# Mutating a minibinder against an FCP1 homology domain

The target was an FCP1 homology domain-containing protein from Gammaproteobacteria, possibly a single domain of the full protein. Its binding site comprised a loop near the N terminus, an adjacent helical surface and a second loop from much later in the chain.

Target sequence: MRPTILALDLEGTLISNAVSQIPRSGLYEFLEYAQGQFDELVMFTTVDEVRFRRIAALLVSEGKVPDWFAQLAYTTWSGRTKDLTYVSPTLGEALLFDDHAAYVHPGQEPLWVEVPLFDSPYLAEDEGLLVAKRRLEERMVSLALESFPTGRHEDAQS

The starting minibinder, 76 residues long: MKNKKSKEEVLKLFLEEVKKNPEKFKDYEDVMEKMFEFFEKYGYPESTELSRFIDKYMKEVYKLWLKYKKEKLKKQ

Folding the sequences together gives this model.
């Protein structure tokens, strides 16, 4: 199955944190790339929706993210881990783009794209989004190869 | 106005407040939040440029807060 939804973490992935709100180097370009690659982008963060919308509005006003970022779908969820079934009832439709392994839901590790942590001093030379983009691309290729129709016996069993 | 305090001067004033009332702060994130609020009062509204200035000093401010908190607890 080819994923069609990218679930985005906020803090340590796209920005520094909800208080300092420092955009990661290459953020604008990455968001434009991701918008072109997936049918849907959604926010999947521990930061509450009101706070996210305010952060996004600041970044839009400063030209740091595309205008549509402030209108990104927001995932309502609960529990200790980011269960992708909150994003789609069909596992495999969504990938998690996140720096923090502790939020990866048990059994969903193949759907996690590990993002290098964006940490202080939040350097302009940070290349973490370039690394994460490469990891995302490699994952999409790998999942496409697993989807080739060598599993025809599954179609015949029902 | 010719009398607007520089960001460096505002930072020094914030540190005086932290020293005076260290118990008003809860943790690293609260110190940073209150720092942004303090700067806004001195004419520095929230922006990513201000965020980079605050982040530059944040570890030192946090260490000083912990020091002042500890010193105040030892007072009779």
């Amino acid at each position: 199955m080819r994923p069609t939804i990218l679930a985005l973490d906020l803090e340590g992935t796209l920005i520094s944190n909800a208080v300092s709100q420092i955009p990661r180097s290459g953020l604008y370009e990455f968001l434009e790339y991701a918008q072109g690659q997936f049918d849907e982008l959604v926010m999947f963060t521990t930061v509450d929706e009101v706070r996210f919308r305010r952060i996004a509005a600041l970044l839009v006003s400063e030209g740091k993210v595309p205008d549509w970022f402030a209108q990104l779908a927001y995932t309502t969820w609960s529990g200790r881990t980011k269960d992708l079934t909150y994003v789609s009832p069909t596992l495999g439709e969504a990938l998690l783009f996140d720096d923090h392994a502790a939020y990866v839901h048990p059994g969903q590790e193949p759907l996690w794209v590990e993002v290098p942590l964006f940490d202080s001093p939040y350097l302009a030379e940070d290349e973490g989004l370039l690394v994460a983009k490469r990891r995302l691309e490699e994952r999409m290729v790998s999942l496409a190869l697993e989807s080739f129709p060598t599993g025809r016996h599954e179609d015949a069993q029902s | 106005m010719k009398n607007k305090k520089s960001k460096e001067e505002v930072l020094k004033l914030f540190l005086e407040e932290v020293k005076k009332n260290p118990e008003k702060f809860k943790d690293y994130e609260d110190v940073m939040e209150k720092m942004f609020e303090f700067f806004e009062k001195y004419g520095y509204p929230e922006s990513t440029e201000l965020s980079r200035f605050i982040d530059k000093y944040m570890k030192e401010v946090y260490k000083l807060w912990l020091k002042y908190k500890k010193e105040k607890l030892k007072k009779q």

All structures and binding effects described here were computed, not measured. A script chose each mutation and applied it to the incumbent, the best design so far.

In the starting model, binder helix 2 laid M32, E33 and F36 against the target loop around V19 and S20, and E46 in the following binder loop reached target Q21. Binder helix 3 presented T48, S51, R52 and D55 to a surface running from target E62, across I22, to S120 and Y122.

## The face of helix 3

In trial 1, when R52->M was put into the binder, predicted affinity fell. The arginine had rested on target I22 and hydrogen-bonded to the backbone of target Y122. Methionine offers a long nonpolar chain but no hydrogen-bond donor, a plausible cost, although the variant could not be placed on the target reliably enough to check.

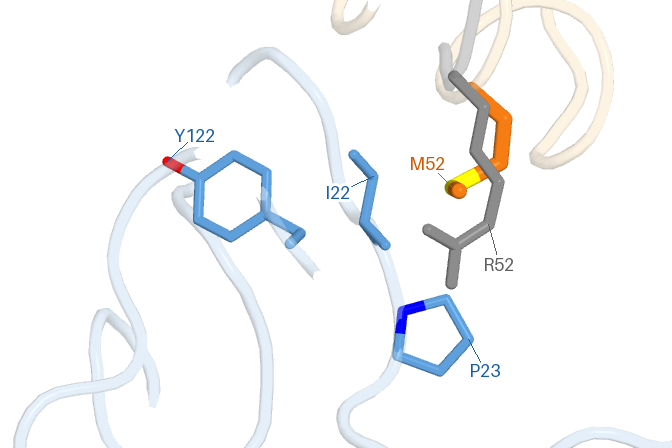
Binder R52->M beside target I22, P23 and Y122, with the old side chain gray, the new one orange and target residues blue. The close-ups each come from a single predicted structure, whose polar contacts are dashed; a bond that most other predictions lack is treated as absent in the text.

In trial 2, the T48->Y variant's affinity was estimated to be far lower than the incumbent's. At the start of helix 3, the threonine had packed against target P23 and E62, hydrogen-bonding to that glutamate through both backbone and side chain. The variant's pose was uncertain, but tyrosine carries its hydroxyl much farther from the backbone and probably could not reproduce this close fit.

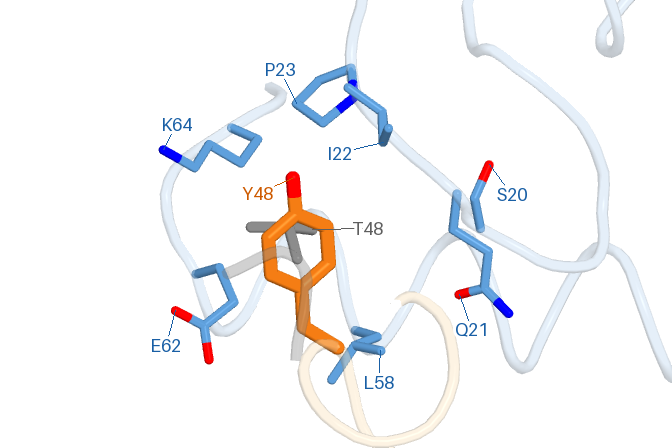
Binder T48->Y among target residues including P23, L58, E62 and K64.

Trial 3 introduced D55->S, and the result was a steep decline in predicted binding. Farther along helix 3, the aspartate had made a hydrogen bond to target S120 and leaned on target Y122. Serine is shorter and uncharged, so it may have fallen short of these partners, though no dependable complex emerged to show it.

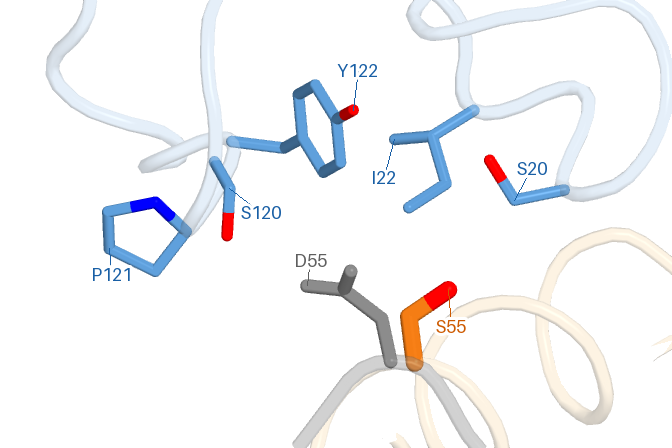
Binder D55->S with target S20, I22, S120, P121 and Y122.

## Helices 2 and 1

In trial 4, E33->F appeared to impair modelled binding. This helix 2 glutamate had lain against target V19 and formed a salt bridge with target R51. Phenylalanine might suit the valine but cannot supply a negative charge to the arginine. With the new geometry unresolved, the missing salt bridge was only the likely explanation.

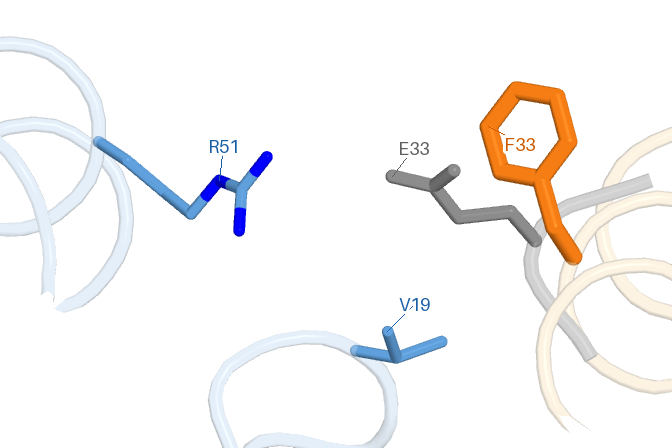
Binder E33->F beside target V19 and R51.

According to the prediction in trial 5, K7->L made the binder worse at holding the target. Neither side chain at this helix 1 position made a persistent contact with the target, so the interface contacts did not explain the result.

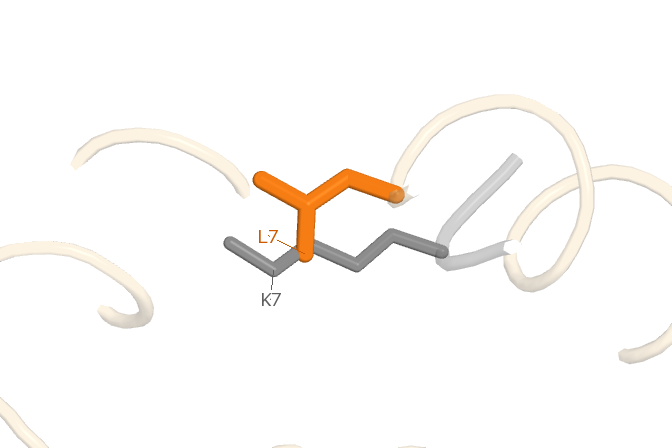
Binder K7->L, with no target residue near enough to be drawn.

## Helix 3 and the loop leading into it

In trial 6, the R52->Y variant was predicted to bind the target less favorably than the incumbent did. Tyrosine preserved the packing against target I22, but the hydrogen bond to the backbone of target Y122 was gone. This suggested that covering the isoleucine was only part of the arginine's contribution.

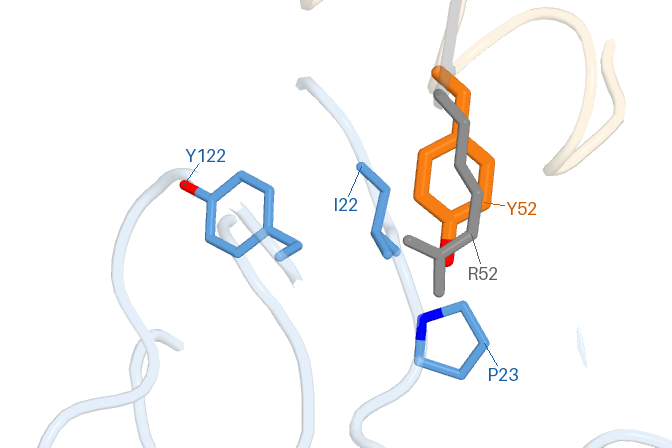
Binder R52->Y beside target I22, P23 and Y122.

When S47->W went into the binder in trial 7, predicted affinity dropped sharply. The serine, in the loop just before helix 3, had only grazed target L58 and E62, so it had little direct contact to lose. The variant had no well-defined placement; the large indole may have crowded the target helix or distorted the approach of neighboring binder T48.

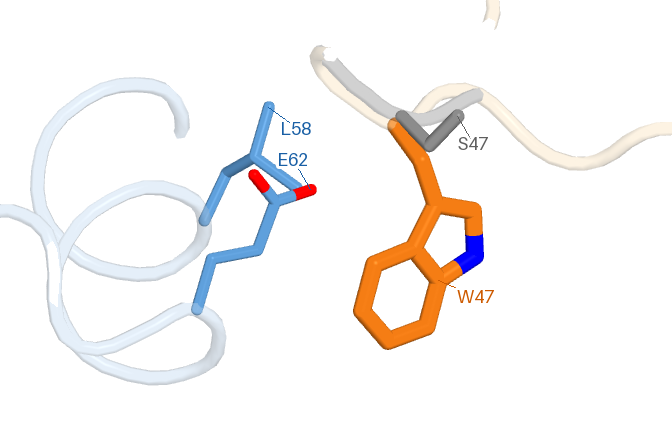
Binder S47->W next to target L58 and E62.

The affinity of the R52->V variant in trial 8 was estimated to be lower than the incumbent's. Its contacts could not be assigned with confidence. Valine cannot donate arginine's hydrogen bond to the target Y122 backbone, and its short, branched side chain may also have been a poorer fit for both the binder helix and target I22.

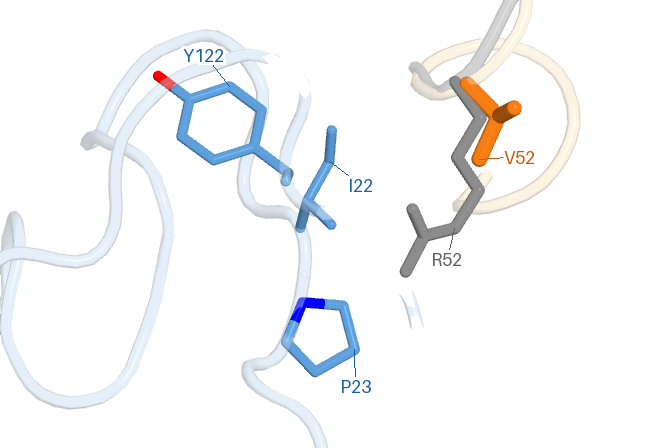
Binder R52->V, laid onto the earlier design's pose, with target I22, P23 and Y122.

Introducing T48->N in trial 9 brought a large decline in computed binding. Threonine's contacts with target P23 and E62 gave way to an uncertain pose. Asparagine is polar and much smaller than tyrosine, so bulk alone seemed unlikely to explain both losses. More probably, the site depended on the precise placement of threonine's hydroxyl and methyl groups.

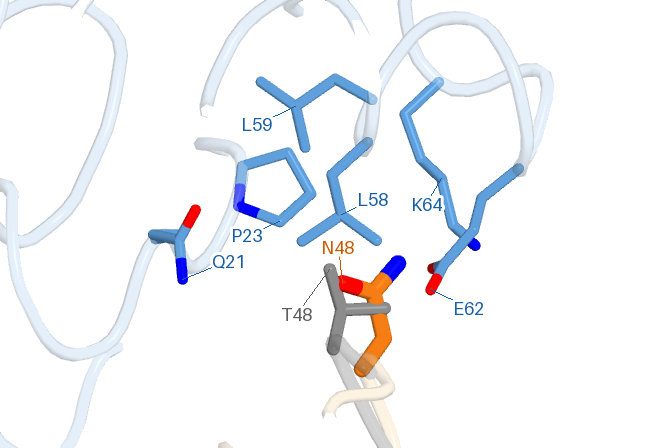
Binder T48->N, laid onto the earlier design's pose, with target residues including Q21, P23 and E62.

In trial 10, E46->K appeared to improve predicted binding, and the variant became the incumbent. The loop glutamate had hydrogen-bonded to target Q21. Lysine instead bonded to the backbone of target V19 and packed against target L58, while binder T48 lost its packing on target E62. An amine at the end of a long aliphatic chain may have suited this spot, where a backbone carbonyl lay near a hydrophobic side chain.

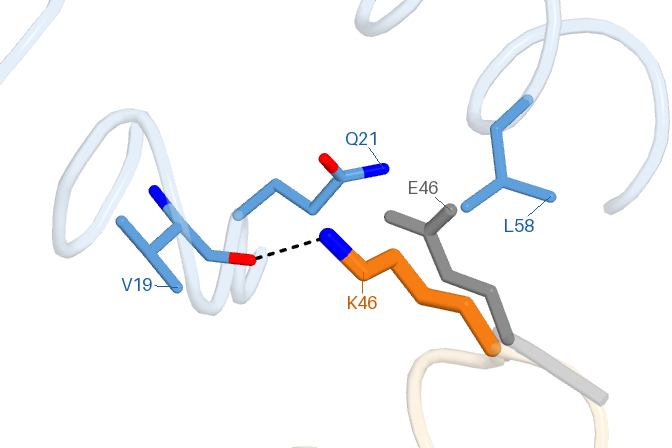
Binder E46->K with target V19, Q21 and L58.

According to the prediction in trial 11, R52->W left the binder about as good at holding the target, and the incumbent kept its arginine. Tryptophan gave up the backbone hydrogen bond but spread across target I22, Y122 and A124, and binder T48 regained its packing on target E62. The broader nonpolar contact plausibly compensated for the missing bond, as tyrosine's more limited contact had not.

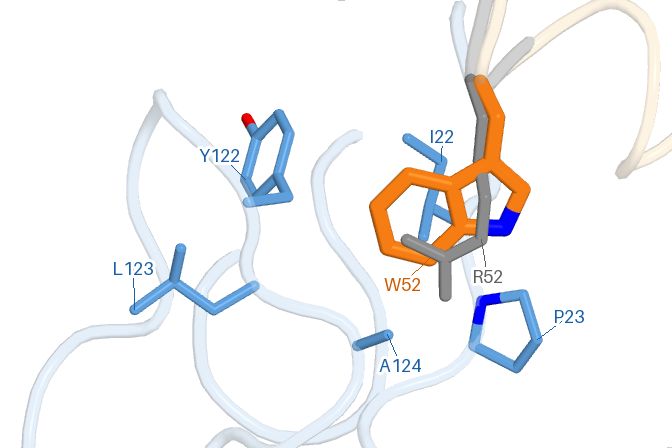
Binder R52->W beside target I22, P23, Y122, L123 and A124.

In the modelled complex of trial 12, the S51->D variant was predicted to bind far less favorably than the incumbent. This helix 3 serine had sat against target S20 and I22, hydrogen-bonding to the backbone of the former. No reliable pose was found for aspartate. A larger, charged group pressed against the target backbone would probably be both crowded and deprived of water.

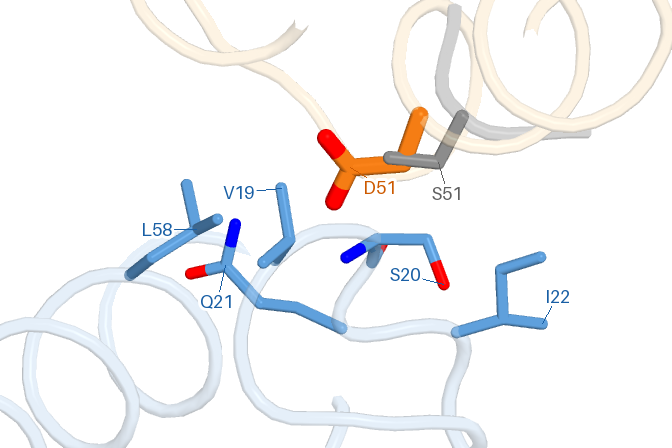
Binder S51->D with target V19, S20, Q21, I22 and L58.

When trial 13 put R52->K into the binder, predicted affinity fell a long way. Lysine still touched target I22 but made no hydrogen bond to the target Y122 backbone, and binder K46 came off target L58. Positive charge alone was evidently insufficient: the reach and geometry of arginine's guanidinium seemed to matter, and lysine lacked tryptophan's compensating surface.

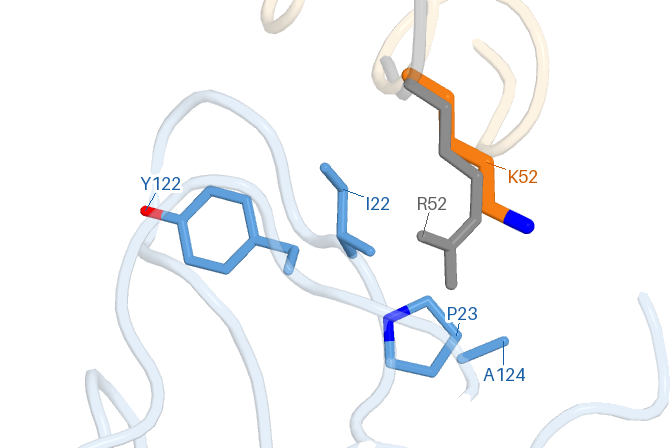
Binder R52->K beside target I22, P23, Y122 and A124.

In trial 14, the S51->G variant's affinity was estimated to be higher than the incumbent's, so the glycine was carried forward alongside K46. Serine's hydrogen bond disappeared, and glycine only brushed target S20 and I22. Elsewhere, binder M32 picked up packing on target S20 and binder T48 on target E62, both contacts also seen in the starting model, while binder K46 lost its bond to target V19 and its packing on target L58. Removing the side chain may have let the helices settle more snugly around the target loop, outweighing the lost hydrogen bonds and glycine's usual cost in a helix.

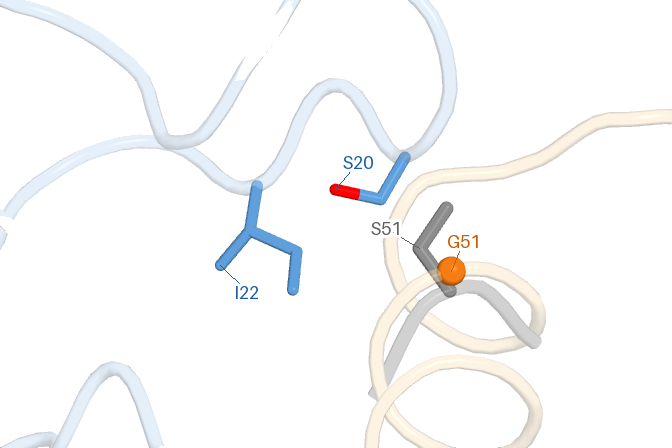
Binder S51->G next to target S20 and I22.

Trial 15 introduced T48->Y into this new incumbent, and what followed was a severe decline in predicted binding. This time the contacts could be read. Tyrosine packed against target P23 and K64 and kept the backbone hydrogen bond to target E62, but lost the side-chain bond and packing with that glutamate. Binder K46 recovered its bond to target V19, while binder M32 slipped off target S20. The pattern supported the idea that threonine's fit against target E62 was hard to replace.

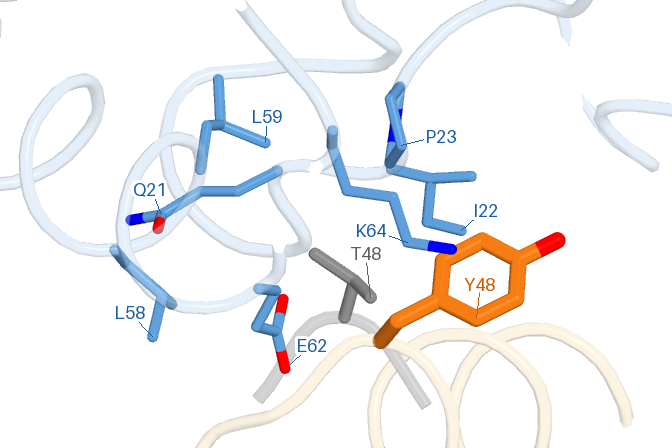
Binder T48->Y among target residues including I22, P23, E62 and K64.

In trial 16, G51->N appeared to impair modelled binding greatly. Glycine had made only glancing contact with target S20 and I22, and the asparagine variant gave no trustworthy arrangement. With glycine favored over serine, and both aspartate and neutral asparagine strongly disfavored, lack of room was a simpler explanation than charge.

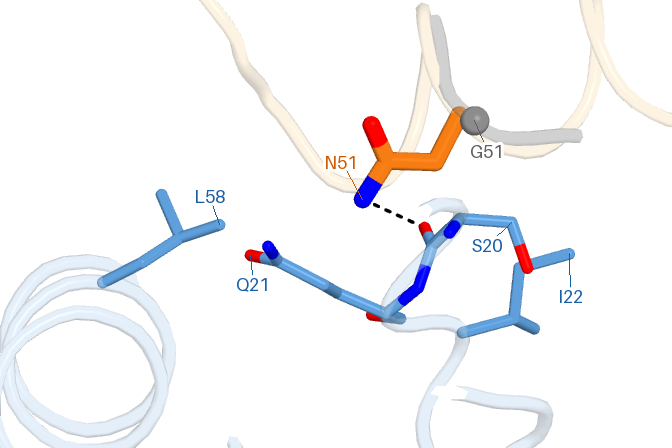
Binder G51->N with target S20, Q21, I22 and L58.

## The rim of the interface and beyond

According to the prediction in trial 17, K46->L made the binder neither clearly better nor worse at holding the target, and lysine stayed. In the incumbent, this loop lysine merely skimmed target A18, V19, Q21 and L58. Leucine packed against target L58, while binder M32 lost its contact with target S20, possibly an even trade. A positive charge at binder position 46 therefore seemed dispensable, at least with G51 present.

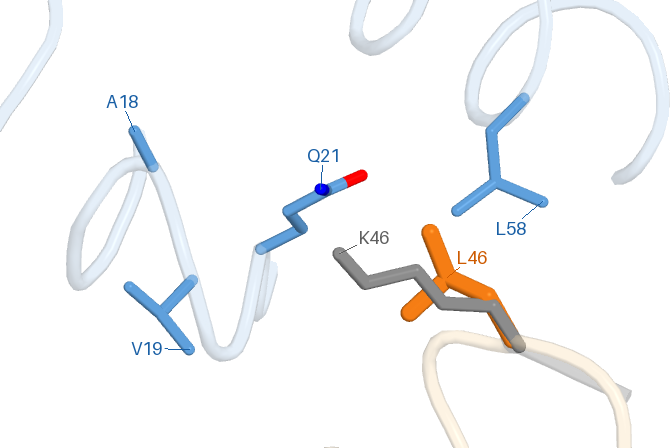
Binder K46->L with target A18, V19, Q21 and L58.

In trial 18, the K69->R variant was computed to bind about as favorably as the incumbent, and it was not adopted. The position lay far along helix 3, where neither residue engaged the target consistently, and the exchange preserved the charge.

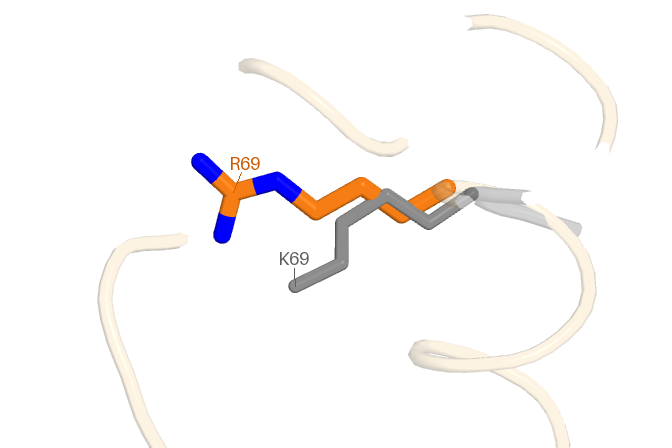
Binder K69->R, with no target residue near enough to be drawn.

## The interface as a whole

The best design was the one from trial 14, carrying E46->K and S51->G. It was predicted to bind far better than the starting design, and its interface was modelled with confidence.

Final sequence: MKNKKSKEEVLKLFLEEVKKNPEKFKDYEDVMEKMFEFFEKYGYPKSTELGRFIDKYMKEVYKLWLKYKKEKLKKQ

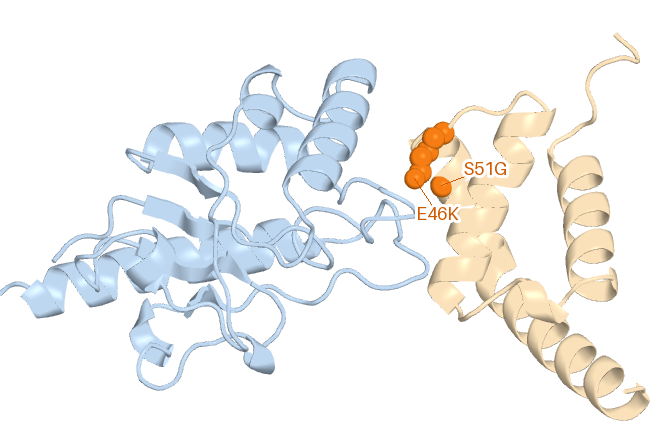
The whole final complex, with the target pale blue, the binder pale orange and the side chains that differ from the start shown as orange spheres.

The predictions favored a binder that held the target's V19 to P23 loop with helices 2 and 3. On binder helix 2, hydrophobic M32 and F36 covered target V19 and S20, although neither was tested by mutation, and acidic E33 paired with target R51. On binder helix 3, the preferences were threonine at 48 for target P23 and E62, aspartate at 55 for target S120 and Y122, and arginine at 52 to span target I22 and the Y122 backbone. Of the replacements tried at 52, only broadly packing tryptophan kept pace.

The predictions also favored glycine at binder position 51, and lysine over glutamate at 46, where leucine later did about as well. They argued against larger side chains at binder position 51, a bulky ring at 47, leucine at 7, and replacing the polar contacts at 33, 48, 52 or 55 without compensation, even by a swap as conservative as arginine to lysine.